The target was a bacterial protein containing a DUF4911 domain. Its binding site was a largely helical surface with an adjoining loop, and the binder was an antibody Fv.

Target sequence: MKPEAPGVPVEAGAPFTVESVGSDQLVRLHFFVPRAAVSTTRFILEGYDHLGVQTSEPGSSHVTWTVPAALRPDAEALLADLLTRLR

Starting binder: VH: QVQLQQSGAEVKKPGESLKISCEASGYTFTEDPIGWVRQMPGKGLEWMGIIFLNVDYTRYSPPFQGQVTITADRSITTAYLEWSSLKASDTAMYYCARAHDGDGFDGFDPWGQGTLVTVSS VL: DIQMTQSPDSLAVSLGERATINCESSQTLYSAQYGRNSLAWYQQKPGQPPKLLISWASTLASGVPDRFSGSGSGTSFTLTISSLQAEDVAVYYCQQGKGLPFTFGQGTRLEIK

The two are predicted to dock like this:
């Protein structure tokens, strides 16, 4: 796992990175948003039943979505859409 | 200091369109979502939907999906609730409320004063 | 969706006595990200918008008298008014903020006995 530098904005094109979690069927999507948007991404993720769990350090702009590998395409599509709208 | 000011009461007929407004002041508009809540006469509170203003993303409670549209205009710090074709069953009080979201959701505070919508023939 | 159920639907309590309102959720309201339960309480007097009383199950909102308190965790929560005042006559609602769609309890009407 490689955290990106604190702060904003999220880079265009490939706005998040993907980390496979061991031999488990989980992946982590790492991205950055303004601190004011951290709760927004959580609310939106939690609104998609069982898609994933968001974590972040207090006060950090670095956000992680942990999702089942089987749901990775859905999670990536949602995240890409959200990050495009934050612009 | 933080205030939500809603547009005035409406008397409409079935089939007419309507767009009511909620103007925010006293905080950075894009930082906190705006939710809409319906209260039918003599009934409880029903969450209709929410707009996340920093992403222009909207979620609806299932009964309201496709029945109303929530939008916002950031340039005048205003959120809207819109019907394309009102029904008599849309008669209710409608509140907007700020989903205060510091380190997580702190509840809806403040609420607008409400907009009474009466739909009758 | 997370269902919220309040009990009782109404109650009458004598001035100065304790009033207790319960709220049950169909799923846990504990947020792992914030380490707290995402449950709010609101008061609504006739002709007025709802007013936030308590957030995160137990945190009093600004300007709310300390006779109001909230407790509970997981799926079971309680609003307590330690010494009922005349101005506390209202309908009280719980509301979960754990997941979308947000949902309210059906409301509890509090009256003076």
């Amino acid at each position: 796992m490689k955290p990106e530098a604190p702060g904003v904005p999220v880079e265009a094109g490939a706005p998040f990175t993907v980390e496979s979690v061991g031999s488990d069927q989980l992946v982590r999507l790492h991205f950055f948003v303004p601190r004011a948007a951290v709760s927004t991404t959580r609310f939106i993720l939690e609104g998609y039943d069982h898609l994933g769990v968001q974590t972040s350090e207090p006060g950090s702009s670095h956000v992680t979505w942990t999702v089942p590998a089987a749901l990775r395409p859905d999670a990536e599509a949602l995240l890409a859409d959200l990050l495009t709208r934050l612009r | 200091q933080v205030q939500l000011q809603q547009s005035g009461a409406e008397v409409k007929k079935p089939g007419e369109s309507l767009k009511i407004s909620c103007e925010a002041s006293g905080y950075t508009f894009t930082e906190d979502p705006i939710g809409w809540v319906r209260q039918m006469p003599g009934k409880g509170l029903e969450w209709m939907g929410i707009i996340f203003l920093n992403v222009d993303y909207t979620r609806y409670s299932p009964p309201f999906q496709g029945q109303v549209t929530i939008t916002a205009d950031r340039s005048i710090t205003t959120a809207y609730l819109e019907w394309s074709s009102l029904k008599a069953s849309d008669t209710a009080m409608y509140y907007c409320a700020r989903a205060h979201d510091g380190d997580g959701f702190d509840g809806f505070d403040p609420w607008g004063q409400g907009t009474l919508v009466t739909v009758s023939s | 969706d997370i269902q919220m159920t309040q009990s009782p639907d109404s109650l009458a309590v004598s001035l100065g006595e304790r009033a207790t309102i319960n709220c049950e959720s169909s799923q846990t309201l504990y947020s792992a990200q914030y380490g707290r339960n995402s449950l709010a309480w609101y008061q609504q007097k006739p002709g007025q918008p709802p007013k936030l009383l308590i957030s995160w199950a137990s945190t009093l909102a600004s300007g709310v008298p300390d006779r109001f308190s909230g407790s509970g965790s997981g799926t079971s929560f309680t609003l307590t008014i330690s010494s009922l005042q005349a101005e506390d006559v209202a309908v009280y609602y719980c509301q979960q903020g754990k997941g979308l769609p947000f949902t309210f309890g059906q409301g509890t009407r509090l009256e003076i006995k």

Numbering runs sequentially along each chain, not by an antibody scheme. Every structure and change in binding described here was predicted, not measured.

## Candidate 1

Heavy-chain Asn54 to Leu was paired with light-chain Leu60 to Arg. Asn54 had hydrogen-bonded to target Thr40 and touched Leu86; Leu60 had no steady contact. Affinity was estimated to be close to that of the starting design, which remained the current lead. Leu54 rested on target Ala36 and Ala37, perhaps offsetting the lost bond, while Arg60 stayed uninvolved.

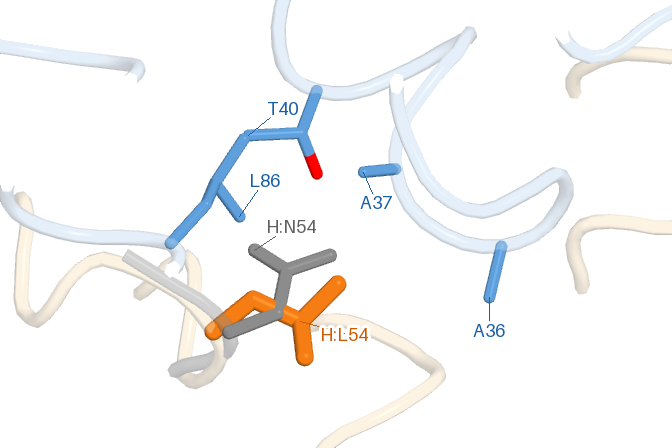
Heavy-chain Asn54 to Leu near target Ala36, Ala37, Thr40 and Leu86, with the old side chain gray, the new orange and target residues blue. Throughout, dashed lines are the polar contacts of just the one model drawn; the text counts only contacts that most of the models share.

## Candidate 2

The substitutions were light-chain Tyr34 to Glu and Lys98 to Tyr. Tyr34 had engaged target Ser39 and Arg42; Lys98 had grazed Arg42 and Glu46. Relative to the current lead, the pair left predicted association about the same and was dropped. Glu34 only brushed Ser39, but Tyr98 made a backbone hydrogen bond with Arg42, possibly compensating.

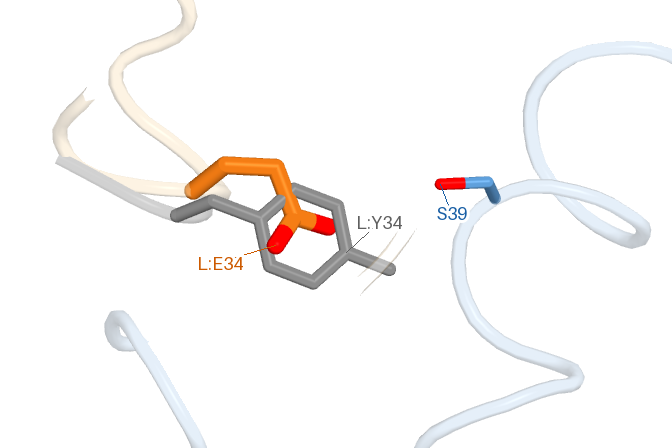
Light-chain Tyr34 to Glu near target Ser39, with the old binder overlaid on the new pose.

## Candidate 3

Light-chain Leu100 to Phe altered a CDR-L3 residue that had skimmed target Phe43 and Gly47. The predictions made it a likely improvement, and it became the current lead. The pose shifted, and Phe100 lay against target Gly47 and Tyr48, bonding backbone to backbone with Gly47. A flat ring probably suited the surface left exposed by glycine.

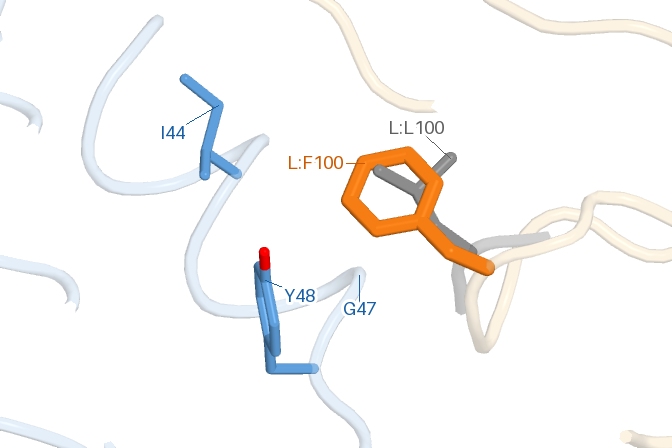
Light-chain Leu100 to Phe near target Ile44, Gly47 and Tyr48, with the old binder overlaid on the new pose.

## Candidate 4

Heavy-chain Asp56 to Glu and Tyr57 to Ile accompanied light-chain Gln33 to His and Tyr34 to Arg. Asp56 had a backbone bond with target Arg85, Tyr57 covered Ile44, Leu78, Leu82 and Arg85, and both light-chain residues touched Arg42. With these in place, predicted binding fell sharply, and the lead stood. No reliable pose emerged, though removing two interface rings was a plausible cause.

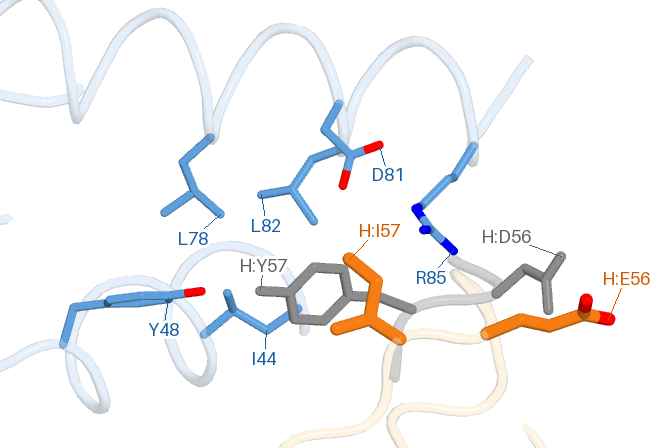
Heavy-chain Tyr57 to Ile and Asp56 to Glu near target Ile44, Leu78, Leu82 and Arg85.

## Candidate 5

Light-chain Gly99 to Ser came with Phe100 to Met. Gly99 had grazed target Gly47 and Asp49, while Phe100 covered Gly47 and Tyr48. Affinity was estimated to be lower than the current lead's, so neither was kept. Ser99 reached Asp49, but Met100 lost Tyr48, suggesting that the ring mattered.

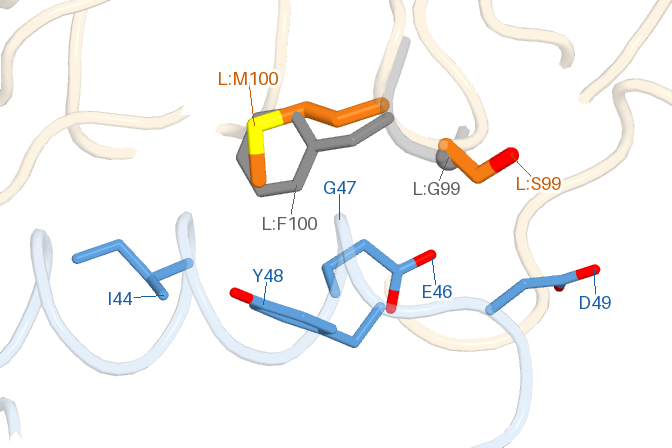
Light-chain Phe100 to Met and Gly99 to Ser near target Gly47, Tyr48 and Asp49.

## Candidate 6

Heavy-chain Gly102 to Gln joined light-chain Ser31 to Ala, Lys98 to Gly and Phe102 to Ile. Respectively, these had brushed target Ser39, hydrogen-bonded to Glu46, formed salt bridges with Glu46 and Asp49, and touched Phe43. The set weakened the modelled association and was discarded. The pose was uncertain, but leaving the target's acids without partners may have hurt.

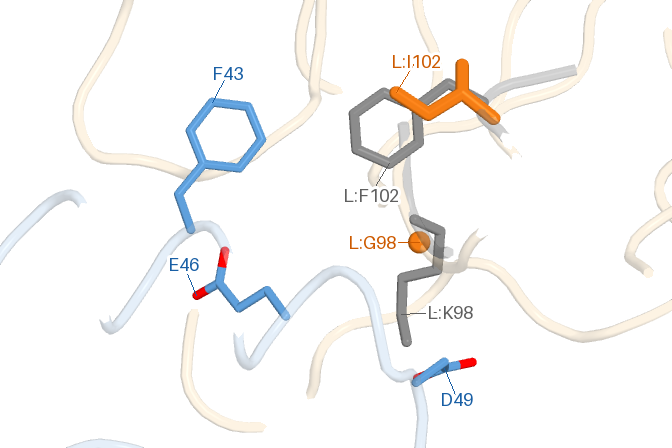
Light-chain Lys98 to Gly and Phe102 to Ile near target Phe43, Glu46 and Asp49.

## Candidate 7

This candidate combined heavy-chain Tyr57 to Arg, Asp101 to Glu and Gly104 to Lys with light-chain Gly99 to Leu. Tyr57 had covered the target's Ile44 patch, Asp101 and Gly104 had grazed Phe43, and Gly99 had skimmed Gly47 and Asp49. It was a likely major setback in the predictions and was abandoned. No dependable pose resulted; new charges beside nonpolar surface were one possible reason.

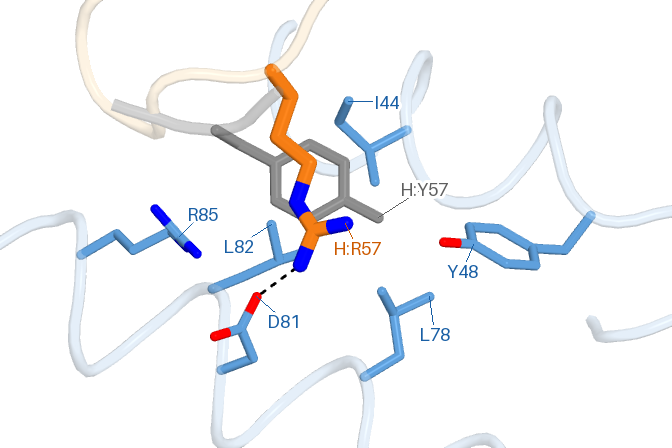
Heavy-chain Tyr57 to Arg near target Ile44, Leu78, Leu82 and Arg85.

## Candidate 8

Heavy-chain Val55 to Leu came with light-chain Gln33 to Ser. Val55 had touched target Thr40 and Leu86; Gln33 had met Arg42 and the Gln54 backbone. With both in place, predicted binding rose, giving a new lead. Leu55 kept the same partners, perhaps fitting more snugly, and Ser33 hydrogen-bonded to Arg42. Either could have been responsible.

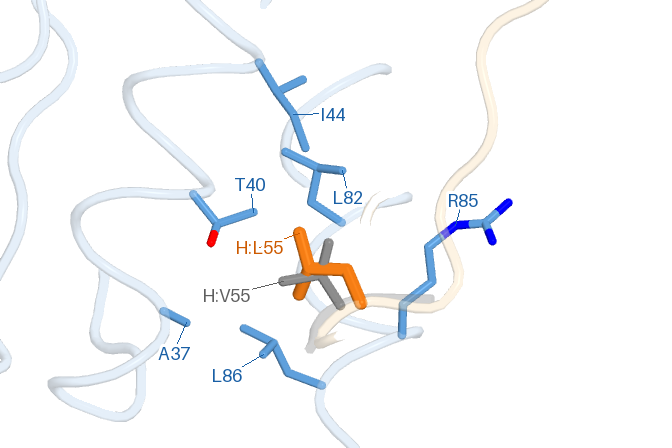
Heavy-chain Val55 to Leu near target Thr40, Leu82 and Leu86.

## Candidate 9

Heavy-chain Leu55 to Trp, Arg59 to Ile and Phe105 to Ala joined light-chain Ser31 to Asn. Respectively, these had contacted target Thr40 and Leu86, Tyr48, Phe43, and Glu46. Estimated affinity was far below that of the current lead, which stayed. Without a trustworthy pose, no single substitution could be blamed.

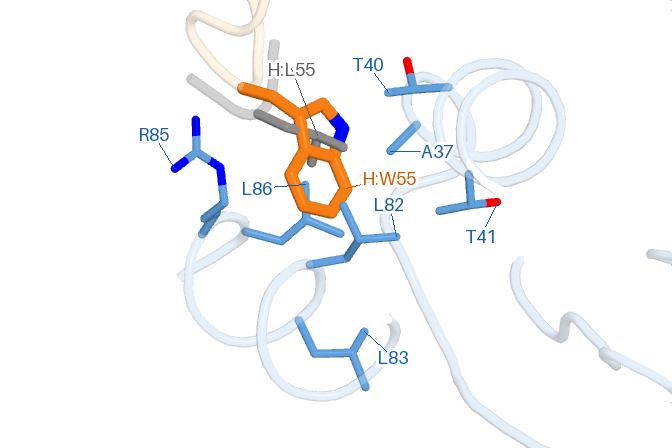
Heavy-chain Leu55 to Trp near target Thr40, Leu82 and Leu86.

## Candidate 10

The substitutions were heavy-chain Pro33 to Val and Leu55 to Phe. Pro33 had rested on target Phe43, and Leu55 on Thr40 and Leu86. Together they weakened the predicted association and were dropped. Phe55 additionally reached target Ala37, Thr41 and Leu82, but Val33 scarcely met Phe43. That loss, or crowding by the ring, may have outweighed the wider contact.

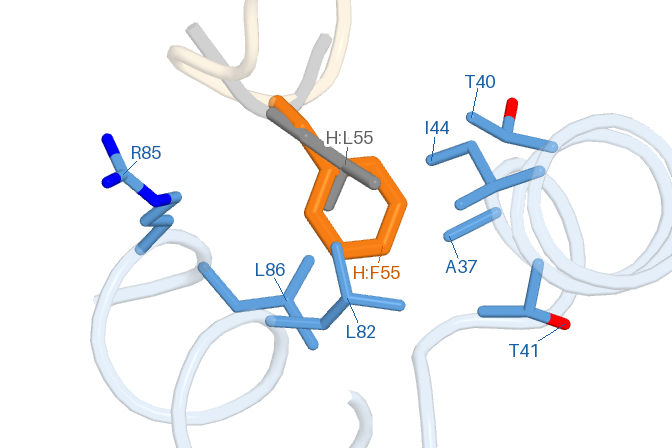
Heavy-chain Leu55 to Phe near target Ala37, Thr40, Thr41, Leu82 and Leu86.

## Candidate 11

Heavy-chain Tyr57 to Phe accompanied light-chain Gly99 to Ala. Tyr57 had covered target Ile44, Leu82 and Arg85 and hydrogen-bonded to Tyr48; Gly99 had grazed Gly47 and Asp49. The pair was a predicted improvement and took the lead. Phe57 gave up the bond but added target Leu78, and Ala99 touched Asp49. This greasy patch apparently needed no hydroxyl.

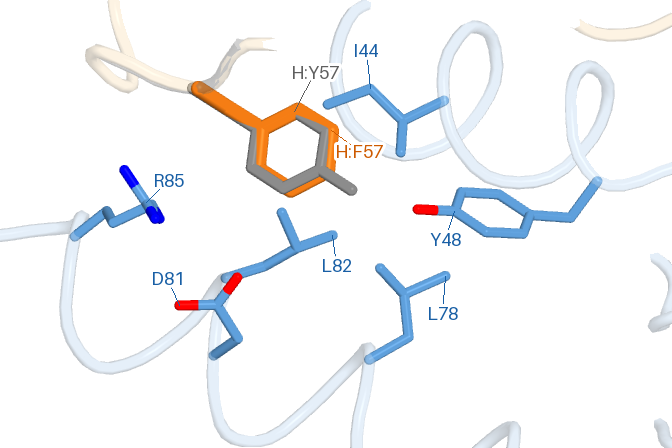
Heavy-chain Tyr57 to Phe near target Ile44, Tyr48, Leu78, Leu82 and Arg85.

## Candidate 12

Heavy-chain Asn54 to Leu returned, with heavy-chain Arg59 to Trp. The old residues had hydrogen-bonded to target Thr40 and Tyr48, respectively. With these substitutions, computed binding rose, and both were kept. Leu54 touched target Ala37, while Trp59 both bonded to and leaned on Tyr48. Since Leu54 had brought no evident gain earlier, tryptophan's broad ring was the likelier contributor, although the background had changed.

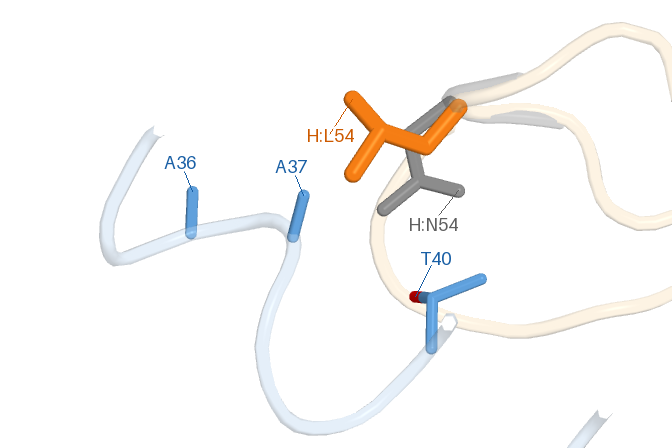
Heavy-chain Asn54 to Leu near target Ala36, Ala37 and Thr40.

## Candidate 13

Heavy-chain Glu31 to Asp and Asp101 to Ala joined light-chain Ala32 to Ile and Ser33 to Arg. Asp101 had hydrogen-bonded to target Ser39 and Thr40, and Ser33 to Arg42 and Glu46; the others lacked steady contacts. Estimated affinity exceeded the current lead's, and all were carried forward. Arg33 formed a salt bridge with Glu46, despite nearing the like-charged Arg42. Ala101 retained contact with target Phe43, where shedding a charge may have helped.

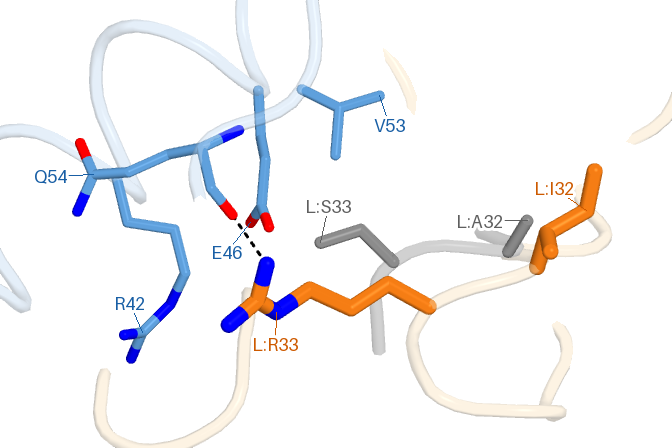
Light-chain Ser33 to Arg and Ala32 to Ile near target Arg42, Glu46 and Gln54.

## Candidate 14

Heavy-chain Leu53 to Pro, His100 to Lys and Phe105 to Pro came with light-chain Arg33 to Ser. Phe105 had touched target Phe43, and Arg33 had engaged Arg42, Glu46 and Gln54; the others had no steady partners. The set strengthened the predicted association and became the current lead. Pro105 met Phe43 and Glu46, heavy-chain Ile50 and Ala99 closed on Phe43, and Ser33 again bonded to Arg42. Repacking around Phe43 and relief of charge repulsion were both plausible explanations.

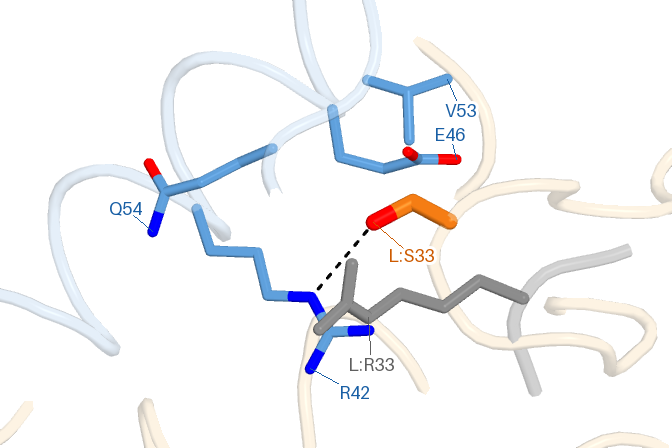
Light-chain Arg33 to Ser near target Arg42, Glu46 and Gln54.

## Candidate 15

Heavy-chain Gly104 to Tyr was paired with light-chain Tyr34 to Glu. Gly104 had grazed target Phe43, while Tyr34 lay against Arg42 and Glu46. The predictions indicated a large setback, and neither was kept. Tyr104 touched Arg42. Glu34 formed a salt bridge with Arg42 but sat near Glu46, whose bond to light-chain Ser31 vanished. Glu34 had been tolerated before the pose shifted, so the cause may have been this new repulsion or the bulk of Tyr104.

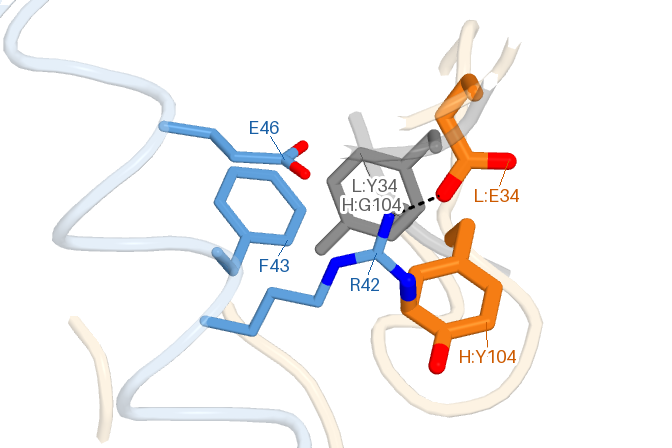
Light-chain Tyr34 to Glu and heavy-chain Gly104 to Tyr near target Arg42, Phe43 and Glu46.

## What the target wanted

Candidate 14 was best overall, with a confidently modelled interface and predicted binding far better than at the start.

Final binder: VH: QVQLQQSGAEVKKPGESLKISCEASGYTFTDDPIGWVRQMPGKGLEWMGIIFPLLDFTWYSPPFQGQVTITADRSITTAYLEWSSLKASDTAMYYCARAKAGDGPDGFDPWGQGTLVTVSS VL: DIQMTQSPDSLAVSLGERATINCESSQTLYSISYGRNSLAWYQQKPGQPPKLLISWASTLASGVPDRFSGSGSGTSFTLTISSLQAEDVAVYYCQQGKAFPFTFGQGTRLEIK

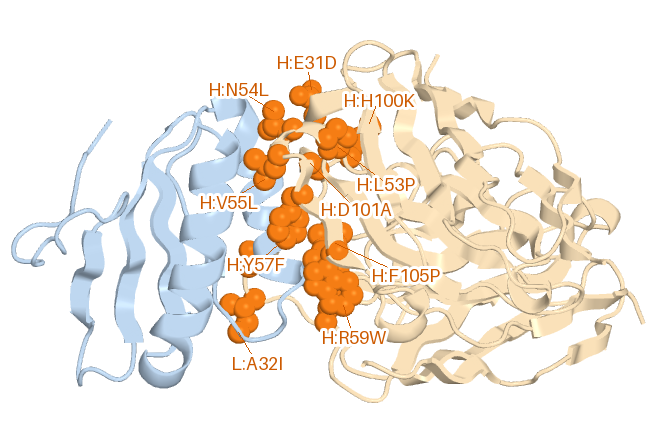
The final complex, with the target pale blue, the binder pale orange and side chains differing from the start as orange spheres.

The predictions favored nonpolar cover for target Thr40, Ile44, Leu78, Leu82 and Leu86, supplied by heavy-chain Phe52, Leu55 and Phe57. Target Phe43 was best enclosed by compact residues, including heavy-chain Pro33 and Pro105, alongside heavy-chain Phe52 and light-chain Phe102. Target Gly47 and Tyr48 suited aromatic rings: light-chain Phe100, the only gain traced to a single substitution, and heavy-chain Trp59.

At the charged edge, the predictions favored neutral light-chain Ser31, Ser33 and Tyr34 against target Arg42 and Glu46, with light-chain Lys98 paired to target Asp49. They argued, tentatively because substitutions came in groups, against removing the rings at heavy-chain 57 or light-chain 100, adding bulk at heavy-chain 104 or a ring at heavy-chain 55, and placing an acid beside target Glu46.